# Mutations at the interface of a cupin-directed minibinder

The starting design is an 86-residue minibinder that lays its β-strands against a cupin from an unclassified Mesorhizobium. The target sequence may represent one domain of that protein.

Target: MWGDRAKGPAGTLLKVPGNWRAPVHAHTADYRAVVIKGLWAHWQMDGGEATKVELPPGSYWTQKANEMHDDACLSETECVILLINDTPYETYFQK

Starting design: QDLRIVRAEVDERNERVFLEFSNGKTVDVPADFAREGDEHYFLAYAYNLYEDDPPDIRYQIMAKYRVDDNGRITRFQAFVAEPFRR

Predicted structure:
């Protein structure tokens, strides 16, 4: 079931370049996600890189709103992530 | 439909970016900026990137780049989060 992002629950397909590390960020909504392609990584800032989890295709994880975290595409090839949010979703950087 | 950013101009002071996409669409939009070491990042949201888009469909754009001694953007890399549509 896919919704309209502006009106609530929605799915977004993220195509992230290989060897990409995002800056530390958070989102205004909870999300859950599945790795479709590539090797992903996800970790919490309050746990440091020791909480980093490598996520091969088929992996599933959740992220709470407004908690700072980081992500990376570890594979040299592109990563594809299906991200699902139940409420309107915004991303913001750590300040 | 694969949109690519073919030109970008950043204005960190005014927190805006100008972007030109591979389909000829251009936007001048607010952006949030971050920096980690020598890497610069922006995050922006744009609407109506495709002619047939609903008015409320929104695209997230994240990019990283460096700035050389002349203020030029180098090593630009970006991706657009594409919404799933029915």
């Amino acid at each position: 079931m896919w919704g309209d992002r502006a009106k609530g629950p929605a799915g977004t397909l993220l195509k992230v370049p290989g060897n990409w590390r995002a800056p530390v960020h958070a989102h205004t909504a909870d999300y859950r996600a599945v790795v479709i392609k590539g090797l992903w990584a996800h970790w919490q800032m309050d746990g440091g890189e020791a909480t980093k989890v490598e996520l091969p295709p088929g992996s599933y994880w959740t992220q709470k709103a407004n908690e700072m975290h980081d992500d990376a595409c570890l594979s040299e090839t592109e990563c594809v992530i299906l991200l699902i949010n139940d409420t309107p979703y915004e991303t913001y950087f750590q300040k | 439909q694969d949109l690519r950013i073919v030109r970008a101009e950043v204005d960190e002071r005014n927190e805006r970016v100008f972007l030109e996409f591979s389909n000829g669409k251009t936007v001048d939009v607010p952006a949030d900026f971050a920096r980690e070491g020598d890497e610069h990042y922006f995050l922006a949201y744009a609407y109506n990137l495709y002619e047939d888009d609903p008015p409320d469909i929104r695209y997230q754009i994240m990019a990283k780049y460096r700035v050389d001694d002349n203020g030029r953007i180098t090593r630009f890399q970006a991706f657009v989060a594409e919404p799933f549509r029915r």

The structures and binding changes described here are all computed predictions, not measurements.

On binder strand 8, Glu82 and Phe84 pair backbone to backbone with target Leu13 and Gly11. Binder Met62, Lys64, Gln77 and Phe79 surround target Trp20, while strands 4 and 5 cover target Pro23 and Phe93. Salt bridges join binder Asp2, Asp32 and Arg58 to target Lys15, Lys95 and Glu90, respectively.

## 1. Q60E+K64M

Q60E+K64M, on binder strand 6, is predicted to strengthen binding relative to the start. Glu60 keeps the glutamine's hydrogen bond to target Thr91, and Met64 rests against target Trp20 as the lysine did. A carboxylate may accept the bond more readily, or an uncharged methionine may suit the indole ring, but the unchanged contacts do not settle the cause. Both mutations are carried forward.

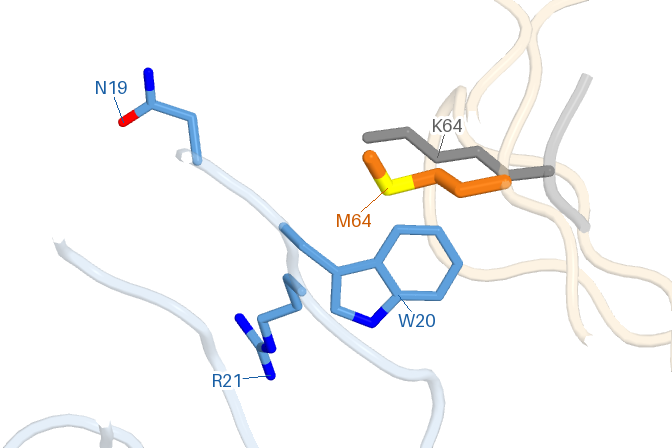
K64M beside target Asn19, Trp20 and Arg21, with the old side chain in gray, the new one in orange and target residues in blue. Each close-up shows one of several predicted models, with close polar atoms joined by dashes; the description keeps to bonds found in a majority of the models.

## 2. A34V+F84L

With A34V+F84L, predicted affinity is higher than for the best design so far. On strand 4, Ala34 touched only target Phe93, whereas valine also reaches target Pro23 and Lys95, although binder Tyr41 loses contact with that phenylalanine. On strand 8, Leu84 preserves the backbone pairing and the packing against target Gly11 and Leu82. Fuller nonpolar packing by valine is a plausible cause, but neither mutation is tested alone. Both are kept.

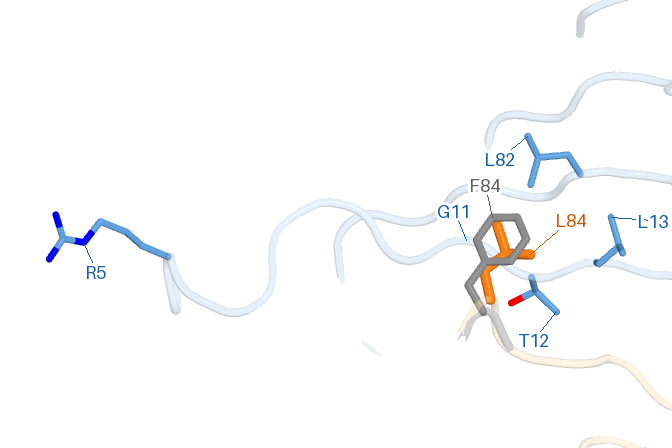
F84L with target Gly11, Thr12, Leu13 and Leu82.

## 3. Y41Q

Y41Q is predicted to weaken binding greatly. From strand 5, the tyrosine hydrogen-bonded to the backbone of target Arg21 and lay along target Arg21, Ala22 and Pro23. Glutamine reaches only the proline, and binder Glu36 also loses its hold on target Pro23 and Val24. The ring and its hydroxyl appear to anchor this part of the binder to the target loop, and Tyr41 stays.

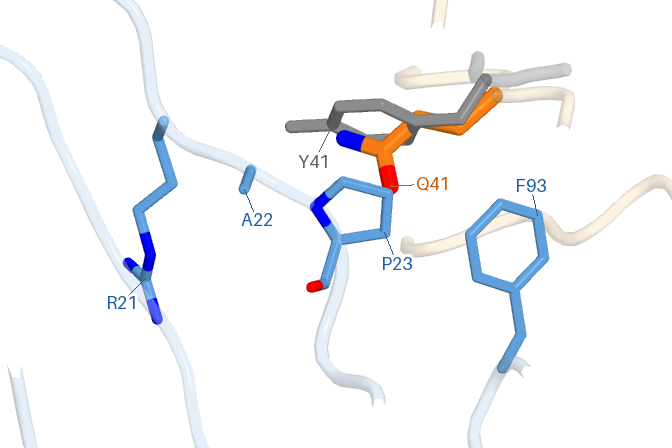
Y41Q with target Arg21, Ala22, Pro23 and Phe93.

## 4. F33V+M62Y

Computed binding goes down with F33V+M62Y, and the pair is dropped. On strand 4, position 33 loses its backbone hydrogen bond to target Lys95. On strand 6, Met62 spanned target Trp20, Pro23 and Phe93; tyrosine retains only the tryptophan and adds a hydrogen bond to target Thr91. A flexible methionine may fill this nonpolar space better than a rigid ring, though either mutation could be responsible.

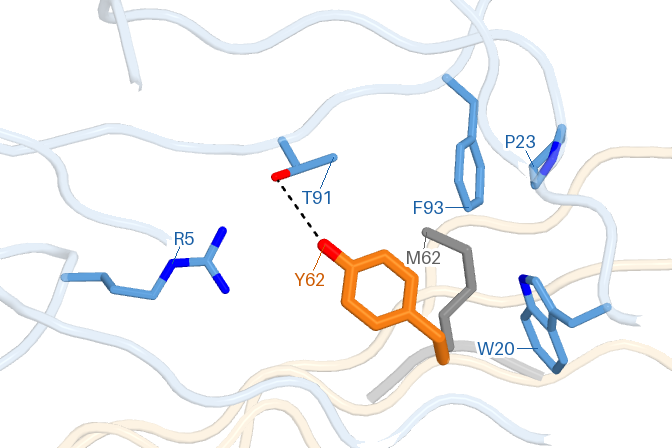
M62Y among target Trp20, Pro23, Thr91 and Phe93.

## 5. E36Q

E36Q, on strand 4, is predicted to be neutral. Glutamine keeps the contact with target Pro23 and the hydrogen bond to the backbone of target Val24, while removing a negative charge near target Asp70. Any relief from repulsion may be small, or offset by the loss of the salt bridge between binder Asp32 and target Lys95. The mutation is not adopted.

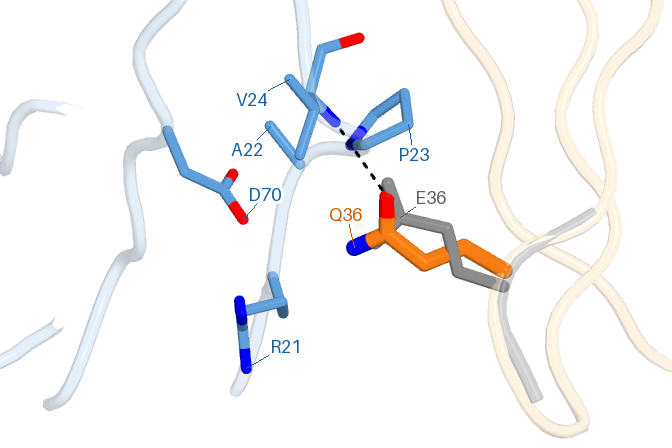
E36Q near target Pro23, Val24 and Asp70.

## 6. E36S+F42M

The E36S+F42M mutant is predicted to bind more weakly. Serine makes no lasting target contact, probably being too short to reach target Pro23 and Val24 as glutamate and glutamine do. On strand 5, position 42 only grazes target Phe93 with either side chain, although the substitution could affect the binder's own packing. Neither mutation is kept.

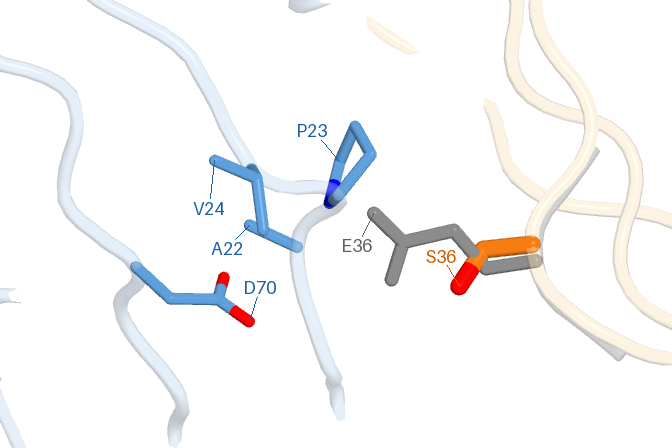
E36S with target Ala22, Pro23, Val24 and Asp70.

## 7. Y41S+E60T

Y41S+E60T is predicted to be deleterious and is set aside. Ser41 touches target Pro23 but lacks the tyrosine's contacts with target Arg21 and Ala22, and Thr60 gives up the hydrogen bond to target Thr91. Both new side chains carry a hydroxyl but are shorter than those they replace, which suggests that a polar group needs sufficient reach here. Their separate costs are unknown.

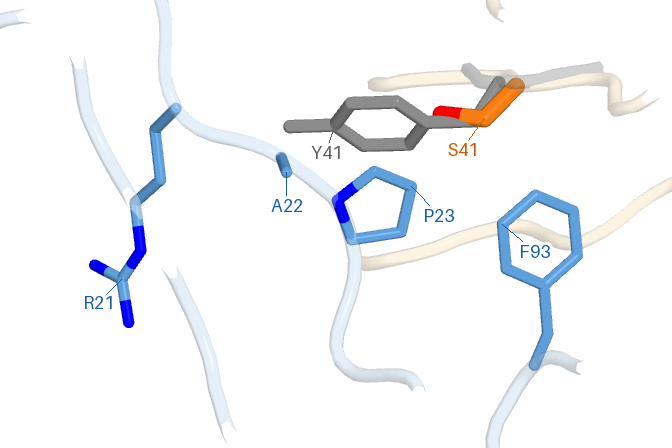
Y41S beside target Arg21, Ala22, Pro23 and Phe93.

## 8. A78E+E82H

Predicted affinity is far lower for A78E+E82H, both on strand 8. Previously, Ala78 lay at the fringe of target Pro17 and Trp20, and Glu82 paired with the backbone of target Leu13. The mutant cannot be placed reliably on the target, so contacts do not explain the result. A charge in place of the small alanine might disturb the strand. The pair is discarded.

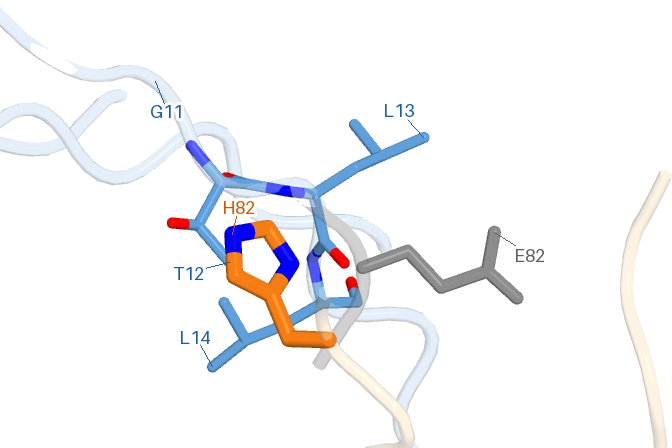
E82H near target Gly11, Thr12, Leu13 and Leu14, with the mutant laid onto the earlier design's pose.

## 9. E20R+M64R

E20R+M64R leaves computed binding essentially unchanged. Binder position 20, on strand 2, has no persistent target contact with either charge. Arg64 still lies against target Trp20 and adds a hydrogen bond to the backbone of target Asn19. Arginine therefore seems a workable substitute for methionine beside the indole, but the best design so far stays as it is.

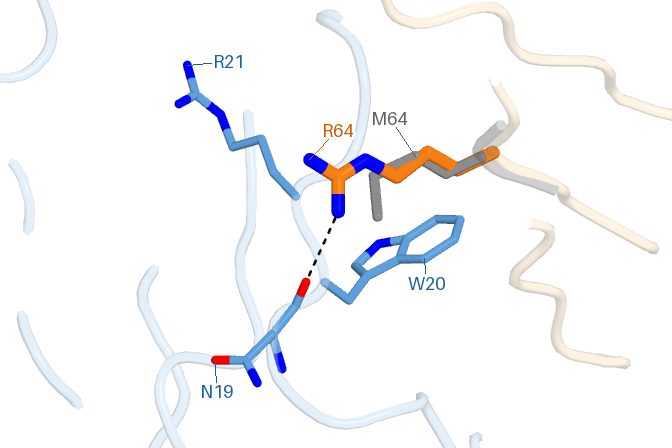
M64R with target Asn19, Trp20 and Arg21.

## 10. Y41A+F79I

Computed binding falls sharply with Y41A+F79I. Ala41 retains only the contact with target Pro23. On strand 8, Phe79 covered target Leu14, Val16, Pro17 and Trp20, whereas isoleucine meets just the valine. Removing both rings probably leaves these nonpolar surfaces poorly covered, and new salt bridges to target Arg5 and Lys7 do not compensate. Both aromatic residues stay.

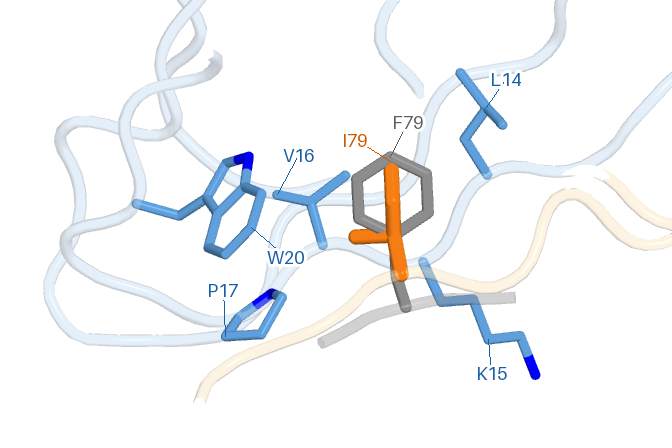
F79I with target Leu14, Val16, Pro17 and Trp20.

## 11. V34I+A81F

V34I+A81F is predicted to be strongly deleterious and is not retained. Ile34 keeps target Pro23 and Phe93 but loses target Lys95. On strand 8, Phe81 adds target Val16 to the alanine's contact with target Leu14. Meanwhile, binder Gln77 loses its contacts with target Gly18 and Trp20, suggesting that extra bulk at one or both positions displaces neighbouring parts of the interface.

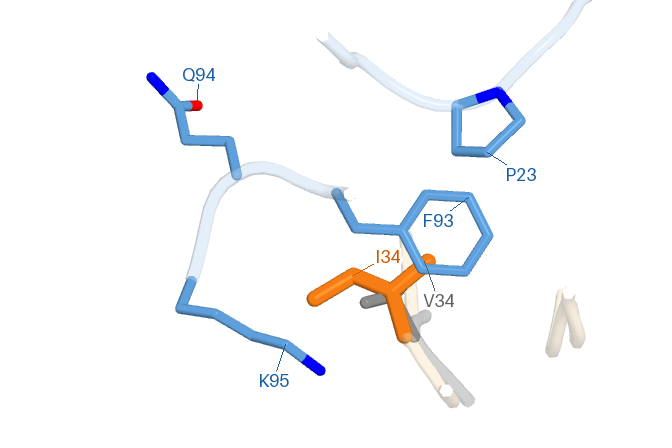
V34I beside target Pro23, Phe93, Gln94 and Lys95.

## 12. F33Y

Predicted affinity is about the same with F33Y. Both residues make the backbone hydrogen bond to target Lys95, and the added hydroxyl finds no target partner. Since that bond was absent in the Val33 mutant, an aromatic residue may help position strand 4. Binder Phe33 remains.

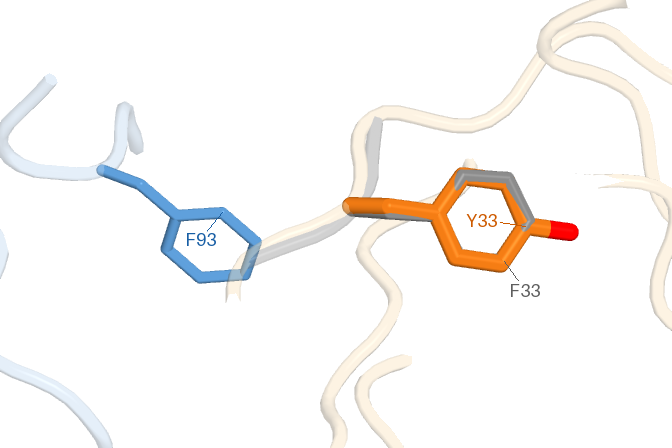
F33Y with target Phe93.

## 13. R58K

R58K, in a binder loop, is predicted to be neutral. Lysine preserves the salt bridge to target Glu90 but not the arginine's hydrogen bond to the backbone of target Tyr89. That bond appears dispensable, with either positive side chain complementing the acidic partner. The mutation is not carried forward.

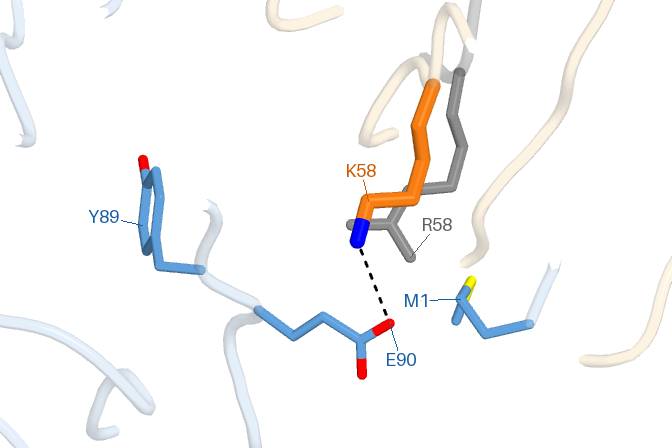
R58K near target Met1, Tyr89 and Glu90.

## 14. E36Q+A63L

E36Q+A63L is predicted to weaken binding. Gln36 again holds target Pro23 and Val24, and its neutral result alone points to A63L, on strand 6. Position 63 scarcely meets target Trp20 before or after, yet packing is lost between binder Tyr41 and target Arg21, and between binder Phe79 and target Pro17. The larger leucine may shift the binder's sheet. Neither mutation is adopted.

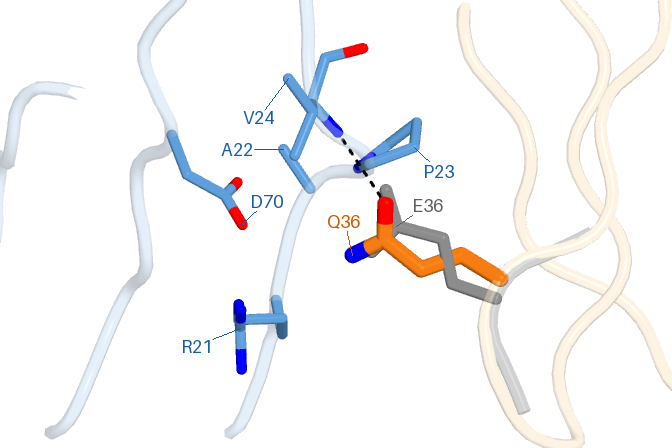
E36Q with target Arg21, Ala22, Pro23, Val24 and Asp70.

## 15. Y45P

The Y45P mutant is predicted to bind more tightly and becomes the best design so far. On strand 5, Tyr45 hydrogen-bonded to the backbone of target Thr91, while proline makes no stable target contact. Binder Glu60 now bonds to that backbone, and binder Arg58 settles against target Glu90. Proline often disrupts strands, but here it may let these neighbours approach more closely. The explanation is tentative, since polar contacts with target Lys15, Gly18 and Tyr89 are lost as well.

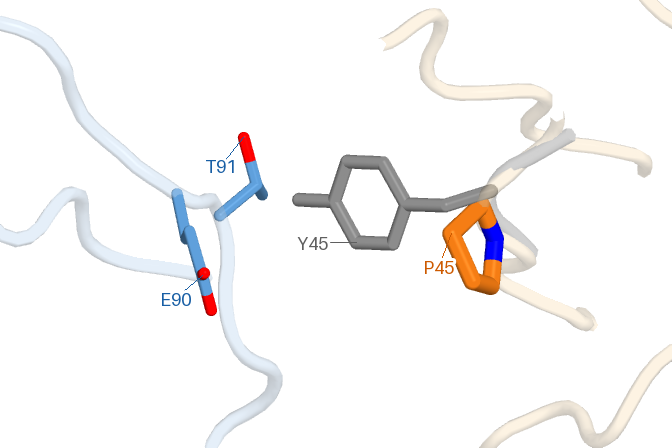
Y45P beside target Glu90 and Thr91.

## 16. F42N+M64R

F42N+M64R is predicted to bind much more weakly and is dropped. Before the change, Phe42 only brushed target Phe93 and Met64 lay on target Trp20; afterwards there is no dependable binding arrangement to inspect. Because Arg64 was tolerated in mutant 9, albeit before Y45P, F42N is the likelier cause. A small polar residue there may undermine the binder's hydrophobic packing.

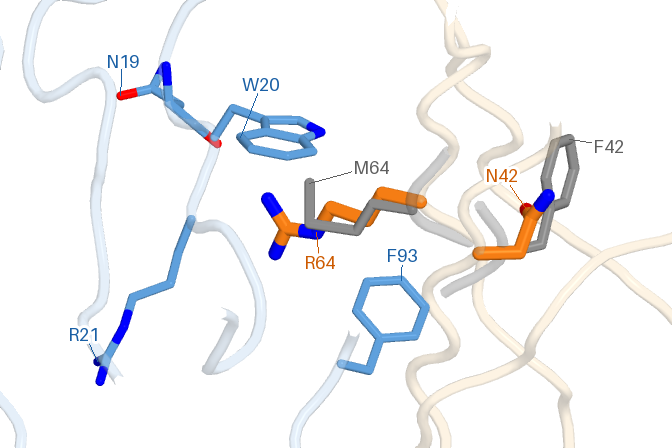
M64R and F42N near target Asn19, Trp20, Arg21 and Phe93, with the mutant superimposed on the earlier design's pose.

## 17. A81N

A81N lowers predicted affinity. The alanine only skims target Thr12, Leu13 and Leu14 in the best design so far. Asparagine presses against target Thr12 and Leu14, while binder Phe79 loses contact with that leucine. A larger, polar side chain may thus intrude on packing better supplied by the aromatic ring. Binder Ala81 is retained.

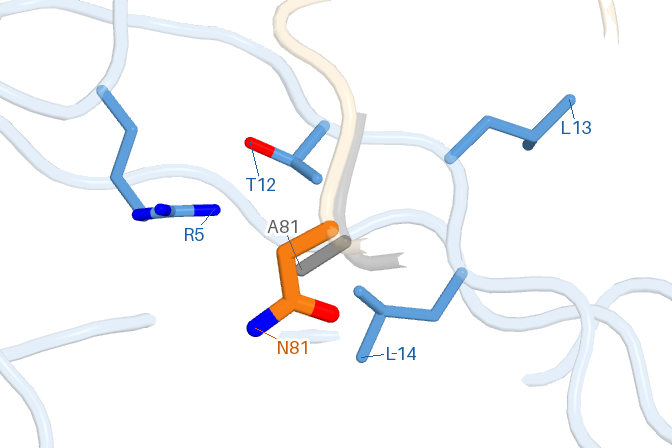
A81N with target Arg5, Thr12, Leu13 and Leu14.

## 18. E60H+A81L

With E60H+A81L, computed binding goes down steeply. Glu60 had packed against target Glu90 and Thr91 and hydrogen-bonded to the threonine's backbone and side chain, while Ala81 sat lightly beside target Leu14. The mutant's position on the target is too uncertain to assign contacts. Histidine may fail to reproduce those bonds, and leucine may crowd the target strand, but the effects cannot be separated. Neither mutation is kept.

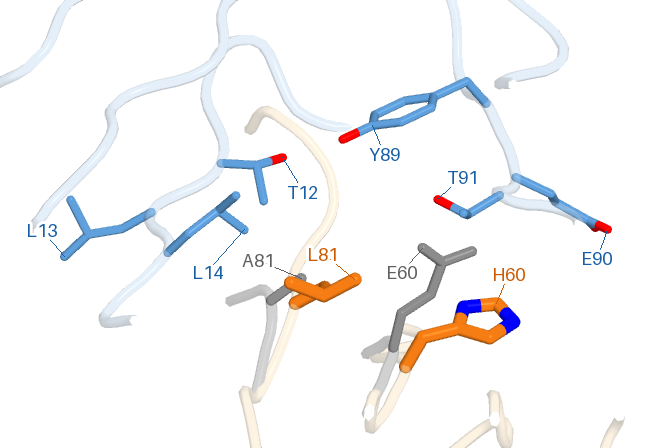
E60H and A81L near target Thr12, Leu14, Glu90 and Thr91, with the mutant laid onto the earlier design's pose.

## The final design and what the target favors

The best design overall is mutant 15, which carries A34V+Y45P+Q60E+K64M+F84L. It is predicted to bind far more tightly than the start, and its interface is modelled with confidence.

Final design: QDLRIVRAEVDERNERVFLEFSNGKTVDVPADFVREGDEHYFLAPAYNLYEDDPPDIRYEIMAMYRVDDNGRITRFQAFVAEPLRR

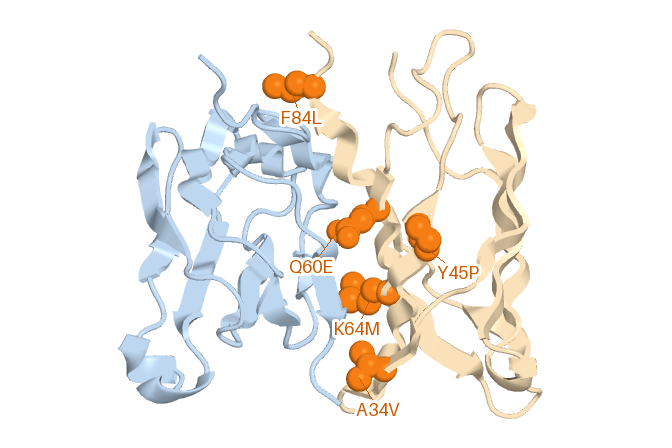
The whole final complex, with the target in pale blue, the binder in pale orange and side chains that differ from the start as orange spheres.

The predictions favor a binder that covers target Trp20, Pro23 and Phe93 with well-fitted nonpolar groups. Binder Tyr41 has the clearest support, combining a broad ring with a hydrogen bond to the target backbone. Around it, the favored binder has a compact valine at 34, leucine at 43, flexible methionine at 62, methionine or arginine at 64, and an aromatic ring at 79. These preferences rest on paired mutations or, for Leu43, on contacts alone.

Among polar contacts, the predictions favor glutamate or glutamine at binder position 36 to reach target Val24, and glutamate at 60 to engage target Thr91. Arginine and lysine at binder position 58 both suit target Glu90. Binder positions 82 and 84 supply backbone pairing with the target strand, and proline is preferred to tyrosine at 45.

The predictions disfavor smaller side chains at binder position 41 and larger ones at 81. Paired mutants also caution against replacing binder Phe42 or enlarging binder Ala63 and Ala78, even though these residues hardly contact the target.